Q: The target is a phosphopantetheine-binding protein from Glycomyces.

Target sequence: MNATDPVAAARDRIALILEVAAAELTDEADFREDLEADSLQIAEISAVLEDDFGLEPDPDAPPARFSDVRDRLGTEDRP

Starting minibinder: SSSEEAYPALSLYRFVKKKVEEEPIESEEELAKVVSRFLNEESINLSSGDLRGILKFVVESLLKRGRLNPEVFSEEDVDEIVEKVKKLQ

The two are predicted to dock like this:
């Protein structure tokens, strides 16, 4: 995939942050409970998504799993 | 709010990023004052080790994105910033 597929790029960046293979970063794997992310890794994921992928900050909680990320990126909202 | 207490690294990152967007931070002393203000306003108490880890994350993240001047800030200087924050607490 090239730079025009933001979902694939985000998966690669998050997998790098979590130090797991991209194949282990399934949509359903919980970052904290399944992939053992600590609070700094969660913060880094959120910062990357906000600043590098343009997602609006979620005031309630950072994403818990990749399906949360995909849902927000996959619609390419073009009003 | 409860999200600031649960995720202080992310909350501090967002706070500093907003401050830099309003006005550049030009010294470690200025950054320490911003960090100290955040901790006081949110009533957050952190060990020196937790503060170091959080500041390392914030400085690295802002440097990567061109929001801090690399001639003024370095990841290697985080311990000096931690000490300045502690003196303000």
């Amino acid at each position: 995939m090239n730079a025009t597929d933001p979902v694939a790029a985000a998966r690669d960046r998050i997998a790098l942050i979590l130090e797991v293979a991209a194949a282990e970063l399934t949509d359903e794997a919980d970052f904290r409970e399944d992939l053992e992310a600590d609070s700094l890794q969660i913060a880094e994921i959120s910062a990357v998504l906000e600043d590098d992928f343009g997602l609006e900050p979620d005031p309630d909680a950072p994403p818990a799993r990749f399906s949360d990320v995909r849902d927000r990126l996959g619609t390419e909202d073009r009003p | 709010s409860s999200s600031e207490e649960a995720y202080p690294a992310l909350s501090l990152y967002r706070f500093v990023k907003k401050k830099v967007e309003e006005e550049p931070i030009e010294s470690e002393e200025e950054l320490a004052k911003v960090v100290s203000r955040f901790l006081n306003e949110e009533s957050i108490n952190l060990s020196s080790g937790d503060l170091r880890g959080i500041l390392k994350f914030v400085v690295e993240s802002l440097l990567k994105r061109g929001r801090l001047n690399p001639e003024v800030f370095s990841e290697e200087d985080v311990d000096e910033i931690v000490e300045k924050v502690k003196k303000l607490q």

A: All structures and outcomes here are computed rather than measured, with each change judged by how its predicted interface scores.

Q: What do Y13W, R14E and F57L do to the starting binder?

A: The mutant is strongly disfavored by the calculation, and has no reliable pose. Originally, the binder's Tyr13 hydrogen-bonds to the target's Asp51, Arg14 forms a salt bridge with target Glu50, and Phe57 rests on target Ala43 and Glu44. R14E would put acid against acid, a plausible but unisolated cause.

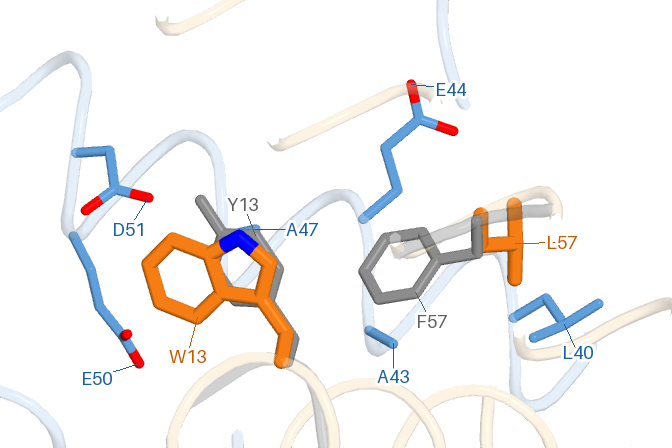
F57L and Y13W overlaid on the starting pose near target Ala43, Glu44 and Asp51, with old side chains gray, new ones orange and target residues blue. Here and below, any dashes link polar atoms that lie close in one sampled model; only those that persist from model to model count as bonds in the text.

Q: What about S3V, G53W and R65K?

A: This scores far below the start, still the running best, and its placement is uncertain. Valine lacks the hydroxyl with which binder Ser3 could bond to the target's Pro59 backbone, and tryptophan adds bulk near target Leu40. Lysine keeps Arg65's charge but may not reproduce its bridges to target Asp51 and Asp52.

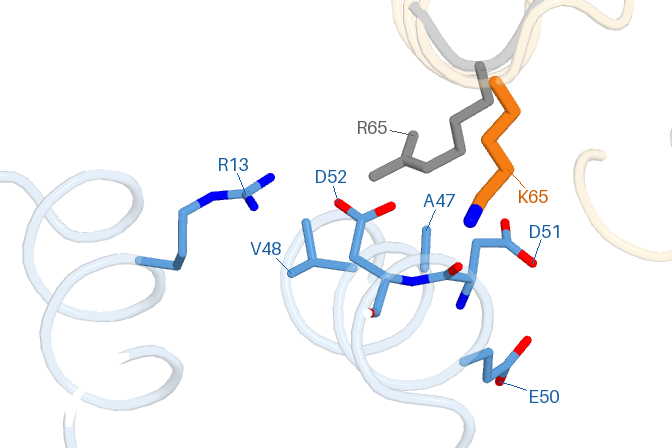
R65K overlaid on the starting pose near target Arg13, Asp51 and Asp52.

Q: And F57L, K64E and R67W?

A: They are predicted to be highly deleterious, leaving no dependable pose. Binder Lys64 pairs with target Glu44, which a glutamate would likely repel. The binder's Phe57 ring also goes, while its loop residue Arg67 only grazes target Asp51 to begin with.

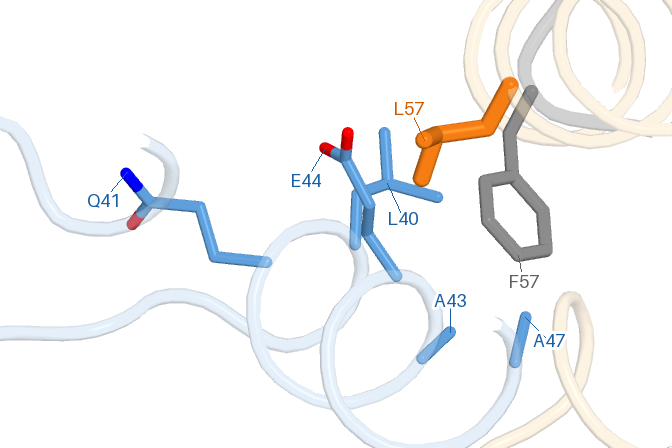
F57L overlaid on the starting pose near target Leu40, Ala43 and Glu44.

Q: How do L10F, E22A and R65G fare?

A: The set is computed to be very unfavorable, with no settled binding mode. Binder Leu10 lies against target Ala43 and Ser46, whereas Glu22 has no steady partner. Glycine at 65 removes the side chain bridging target Asp51 and Asp52, and may loosen the binder's third helix.

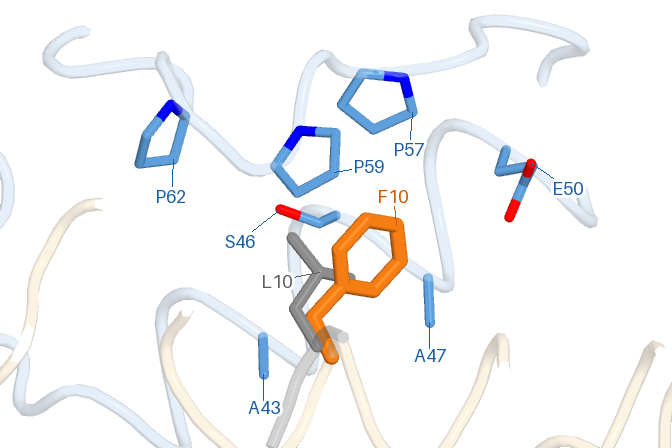
L10F near target Ala43, Ser46 and Ala47.

Q: What if L10F comes with Y13M and K17S?

A: The mutant falls far below the running best and cannot be placed confidently. Methionine lacks binder Tyr13's hydroxyl, and serine cannot replace Lys17's salt bridges to target Glu50 and Asp51. That acidic patch would lose much of its polar complement.

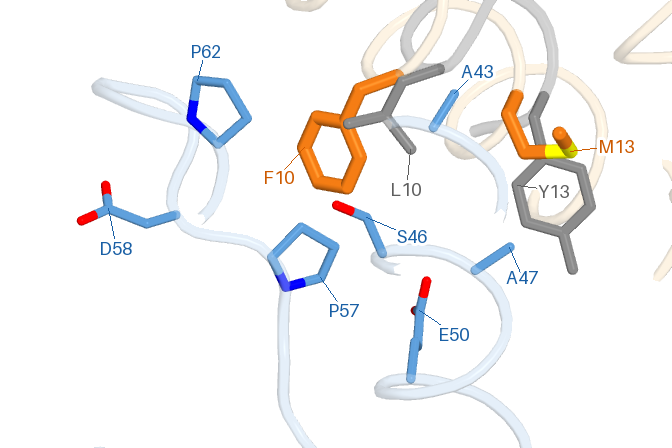
L10F and Y13M near target Ser46, Ala47 and Glu50.

Q: What happens with L10M, I54A and K64H?

A: The calculation heavily disfavors them, and the pose is unresolved. Histidine is mostly uncharged, so it is probably a poor stand-in for binder Lys64 opposite target Glu44. Methionine makes position 10 more flexible, and alanine trims Ile54, which just brushes target Leu40.

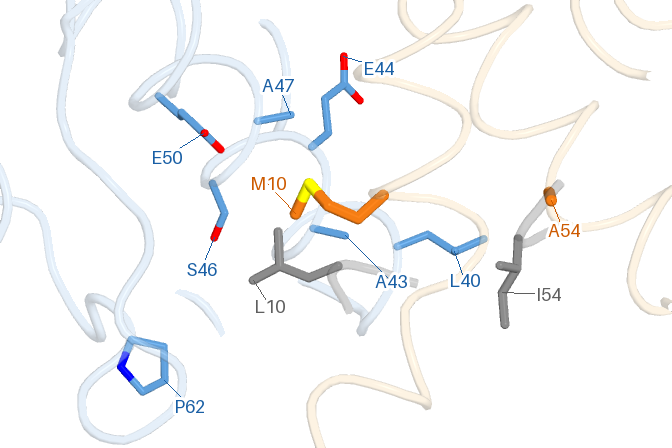
L10M and I54A near target Leu40, Ala43 and Ser46.

Q: What of L10F, Y13F and R14K?

A: These are predicted to be severely deleterious, with no trustworthy pose. Binder Phe13 keeps a ring but cannot hydrogen-bond to target Asp51, and lysine offers target Glu50 fewer bonding geometries than arginine. Charge and ring shape alone may not suffice, though position 10 changes too.

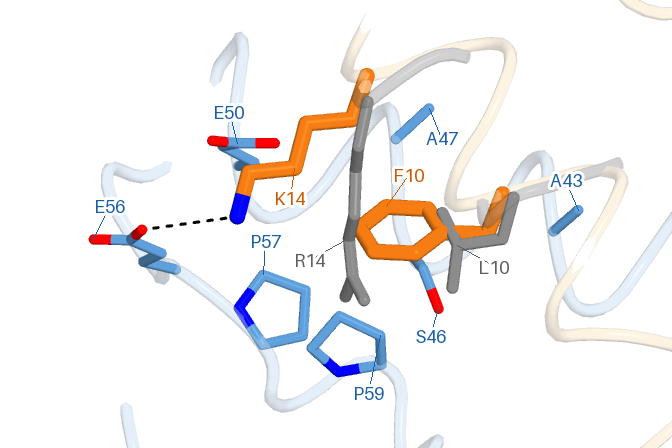
L10F and R14K near target Ser46, Glu50 and Pro57.

Q: And I54A, F57W and R65S?

A: The mutant scores well below the start, by a large margin, and lacks a clear pose. All three substitutions lie in the binder's third helix. Tryptophan may crowd target Ala43 and Glu44, while serine gives up the charge facing target Asp51 and Asp52.

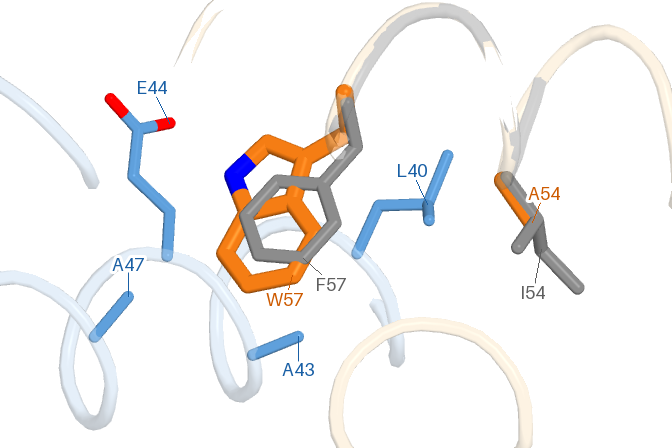
F57W and I54A overlaid on the starting pose near target Leu40, Ala43 and Glu44.

Q: How does the binder take Y7F, L10F and R67K?

A: They are computed to be unfavorable. Binder Phe10 keeps the leucine's contacts and adds target Ala47 and Pro57, while residue 7 moves from target Pro62 to Pro59. Binder Ala6 now meets target Ser39, but Ser3 loses its hydrogen bond and residue 67 its faint contact. Broader packing at 10 is not enough in this combination.

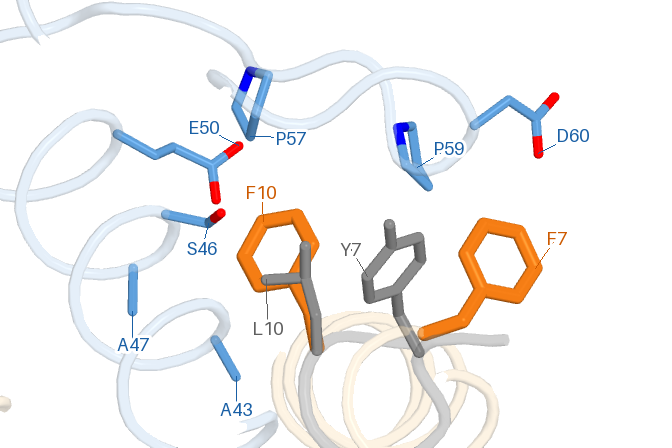
L10F and Y7F near target Ala47, Pro57 and Pro59.

Q: What about K18A, V20A and E76D?

A: The mutant is disfavored by the calculation. None of these binder positions steadily touches the target, before or after. Yet Ser3's hydrogen bond, Leu10's packing on target Ala43 and Lys17's bridge to target Glu50 disappear, suggesting an indirect effect on how the first helix sits.

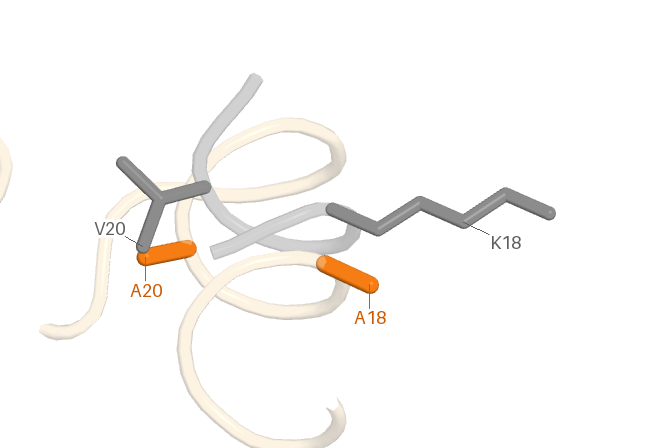
K18A and V20A, with no target residue close enough to be drawn.

Q: What comes of Y13W, R14G and I54V?

A: They score far below the running best, with no credible pose. Glycine deletes the binder's bridge from position 14 to target Glu50 and tends to destabilize helices. Tryptophan may also fit poorly where Tyr13 packs on target Ala47 and Asp51.

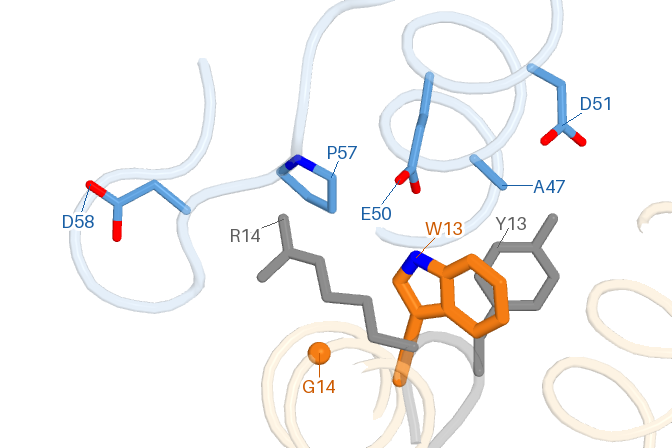
Y13W and R14G near target Ala47, Glu50 and Asp51.

Q: And Y7W, L10M and R14Q?

A: The prediction is strongly deleterious, and the binder's position is indeterminate. Glutamine can hydrogen-bond but has no charge to offer target Glu50. The binder's nonpolar contacts with target Pro62, Ala43 and Ser46 would be reshaped at the same time.

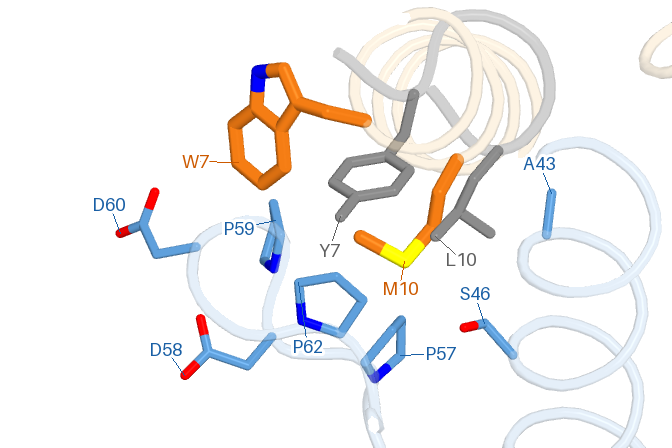
L10M and Y7W near target Ala43, Ser46 and Pro62.

Q: What do Y7F, A9L and Y13E give?

A: This mutant is computed to be highly unfavorable, without a reliable pose. Binder Glu13 would set a negative charge beside target Asp51, where tyrosine made a hydrogen bond. Leucine could also crowd target Leu40 and Ala43, which binder Ala9 only skims.

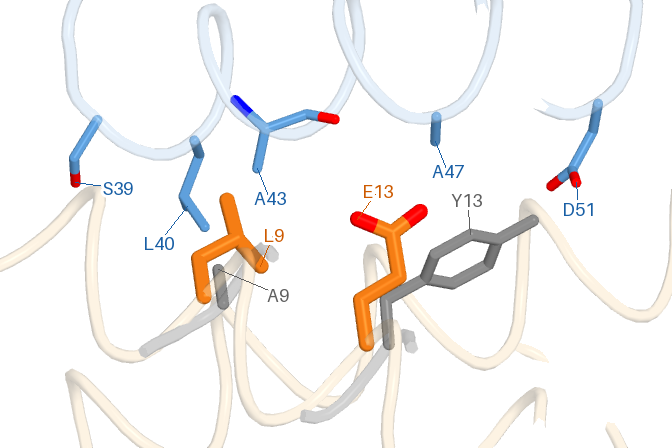
Y13E and A9L overlaid on the starting pose near target Leu40, Ala43 and Asp51.

Q: How about S3A, Y7F and S61Q?

A: They score below the start. Binder residue 3 trades its bond to target Pro59 for backbone bonds to target Arg32 and Ser39, and binder Ser2 and Ala6 also reach Ser39. However, Phe7 has no steady contact, and Gln61 merely grazes target Glu44. Losing binder Leu10's contact with target Ala43 and Lys17's bridge to target Glu50 may outweigh the gains.

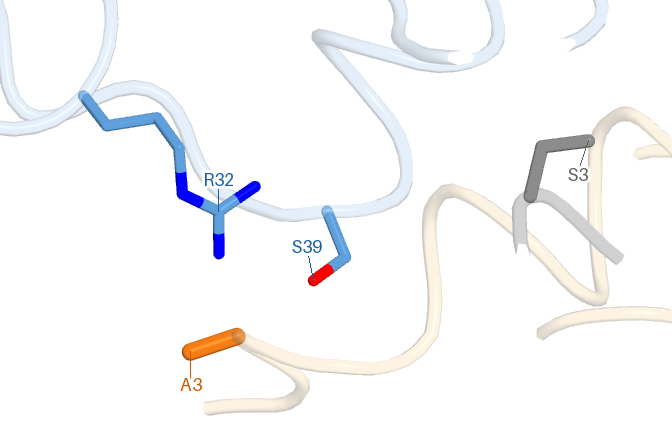
S3A near target Arg32 and Ser39, with the old binder overlaid on the new pose.

Q: What follows from A9G, R14K and I54V?

A: The calculation sharply disfavors them and settles on no pose. Glycine may weaken the binder's first helix, lysine alters the pairing with target Glu50, and valine shortens a side chain near target Leu40. The contacts do not explain so large a drop from such modest changes.

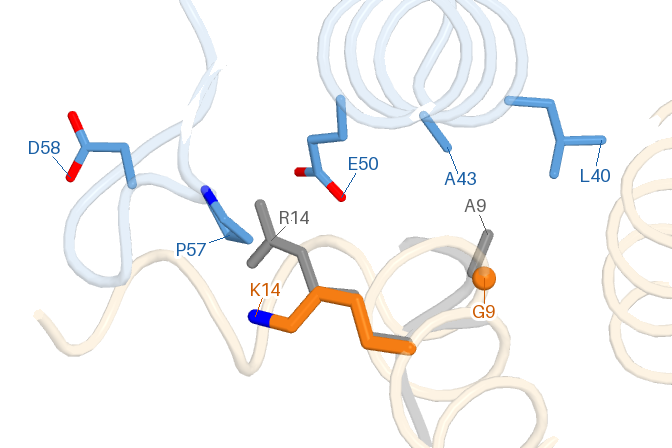
R14K and A9G overlaid on the starting pose near target Leu40, Ala43 and Glu50.

Q: What about A6Y, Y7F and L10F?

A: The mutant scores far above the start and becomes the running best. Where binder Ala6 had no steady contact, Tyr6 packs on target Ile42, Ala43, Ser46, Pro59 and Pro62, and hydrogen-bonds to Ser46. Binder Phe7 lies on target Pro59 and Asp60, and Phe10 on target Ser46, Ala47, Pro57 and Pro59. The pose shifts: binder Ser3 leaves Pro59 and joins Ser2 in backbone bonds to target Ser39, while Arg14 adds packing on target Glu50.

Aromatic rings suit proline's flat, nonpolar face, and these seem to fill the space between the target's helix and loop. Y7F and L10F were disfavored alongside R67K, which points to Tyr6 as important, although no mutant isolates it.

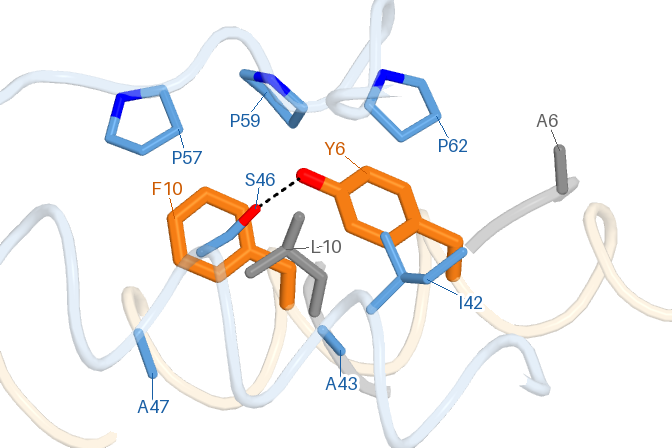
L10F and A6Y near target Ile42, Ser46, Pro59 and Pro62.

Q: With those carried forward, what do K33R, N40D and S61M do?

A: They are predicted to be beneficial, giving a new running best. Binder positions 33 and 40, in the second helix, stay clear of the interface. Met61 packs on target Glu44, which serine did not steadily reach, probably against the nonpolar stem of that side chain. It is the visible gain, but the other substitutions may contribute.

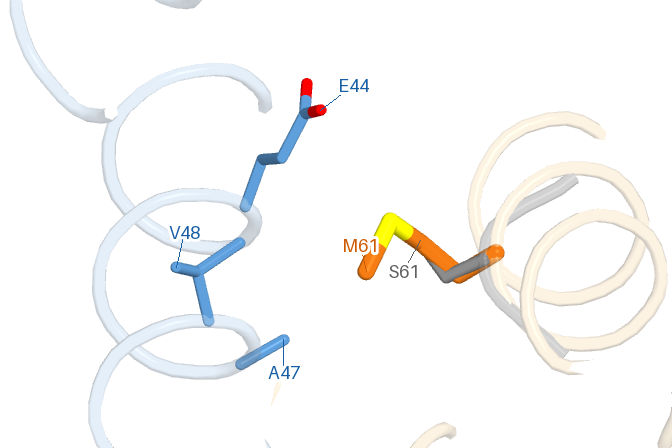
S61M near target Glu44, Ala47 and Val48.

Q: On that design, how do F7L, R14F and F57V fare?

A: They are computed to be very unfavorable, and the pose becomes uncertain. The binder loses the rings covering target Pro59 and Asp60 from position 7, and target Leu40, Ala43 and Glu44 from position 57. Phenylalanine at 14 could pack on target Glu50 but cannot form a salt bridge.

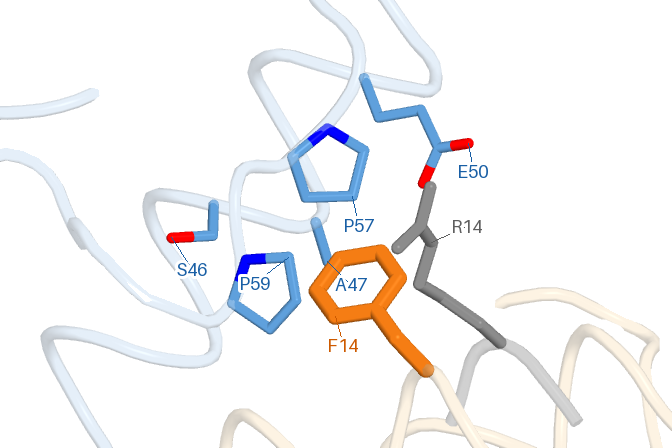
R14F near target Glu50, Pro57 and Pro59.

Q: And S11M, Y13I and M61Y?

A: The mutant scores far below the running best. Binder Met11 packs on target Pro59, which serine hardly reached. Binder Tyr61 keeps the contact with target Glu44, adds packing on Ala47, and hydrogen-bonds to Ala47's backbone and to Asp51. But binder Ile13 only brushes Ala47 and loses Asp51 altogether, so the new contacts may not make up for Tyr13.

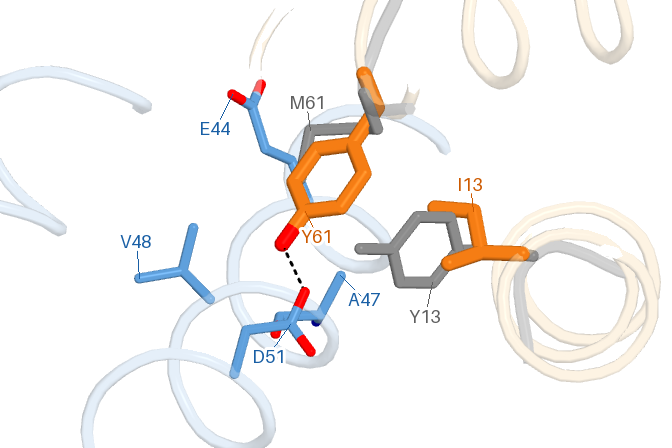
M61Y and Y13I near target Glu44, Ala47 and Asp51.

Q: Which design is best overall?

A: The one carrying A6Y, Y7F, L10F, K33R, N40D and S61M, which scores far above the start and has a confidently predicted interface.

Final sequence: SSSEEYFPAFSLYRFVKKKVEEEPIESEEELARVVSRFLDEESINLSSGDLRGILKFVVEMLLKRGRLNPEVFSEEDVDEIVEKVKKLQ

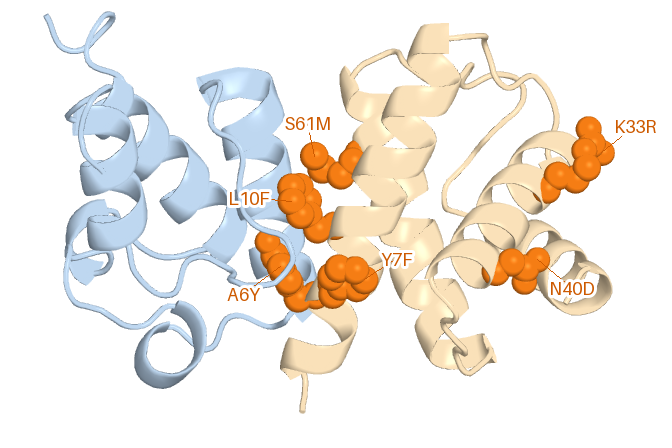
The final complex, with the target pale blue, the binder pale orange and side chains that differ from the start as orange spheres.

Q: What does this target want from a binder?

A: The predictions favor aromatic packing beside positive charge. On the binder's first helix, Tyr6, Phe7 and Phe10 together cover the target's surface from Ile42 to Ala47 and its loop prolines, while the backbone at 2 and 3 bonds to target Ser39. On the third helix, Phe57 and Met61 supply nonpolar packing around target Glu44.

The target's acids appear to need matching partners on the binder: Tyr13's ring and hydroxyl for Asp51, Arg14 for Glu50, Lys17 for both, Lys64 for Glu44, and Arg65 for Asp51 and Asp52, despite the nearby target Arg13.

The calculations argue against acidic or uncharged replacements for those basic residues, and even lysine for arginine appears only in disfavored mutants. The same holds for replacing binder Tyr13 or Phe57. Because substitutions always come in groups, these preferences are inferences, and even changes away from the interface can lower the predicted fit.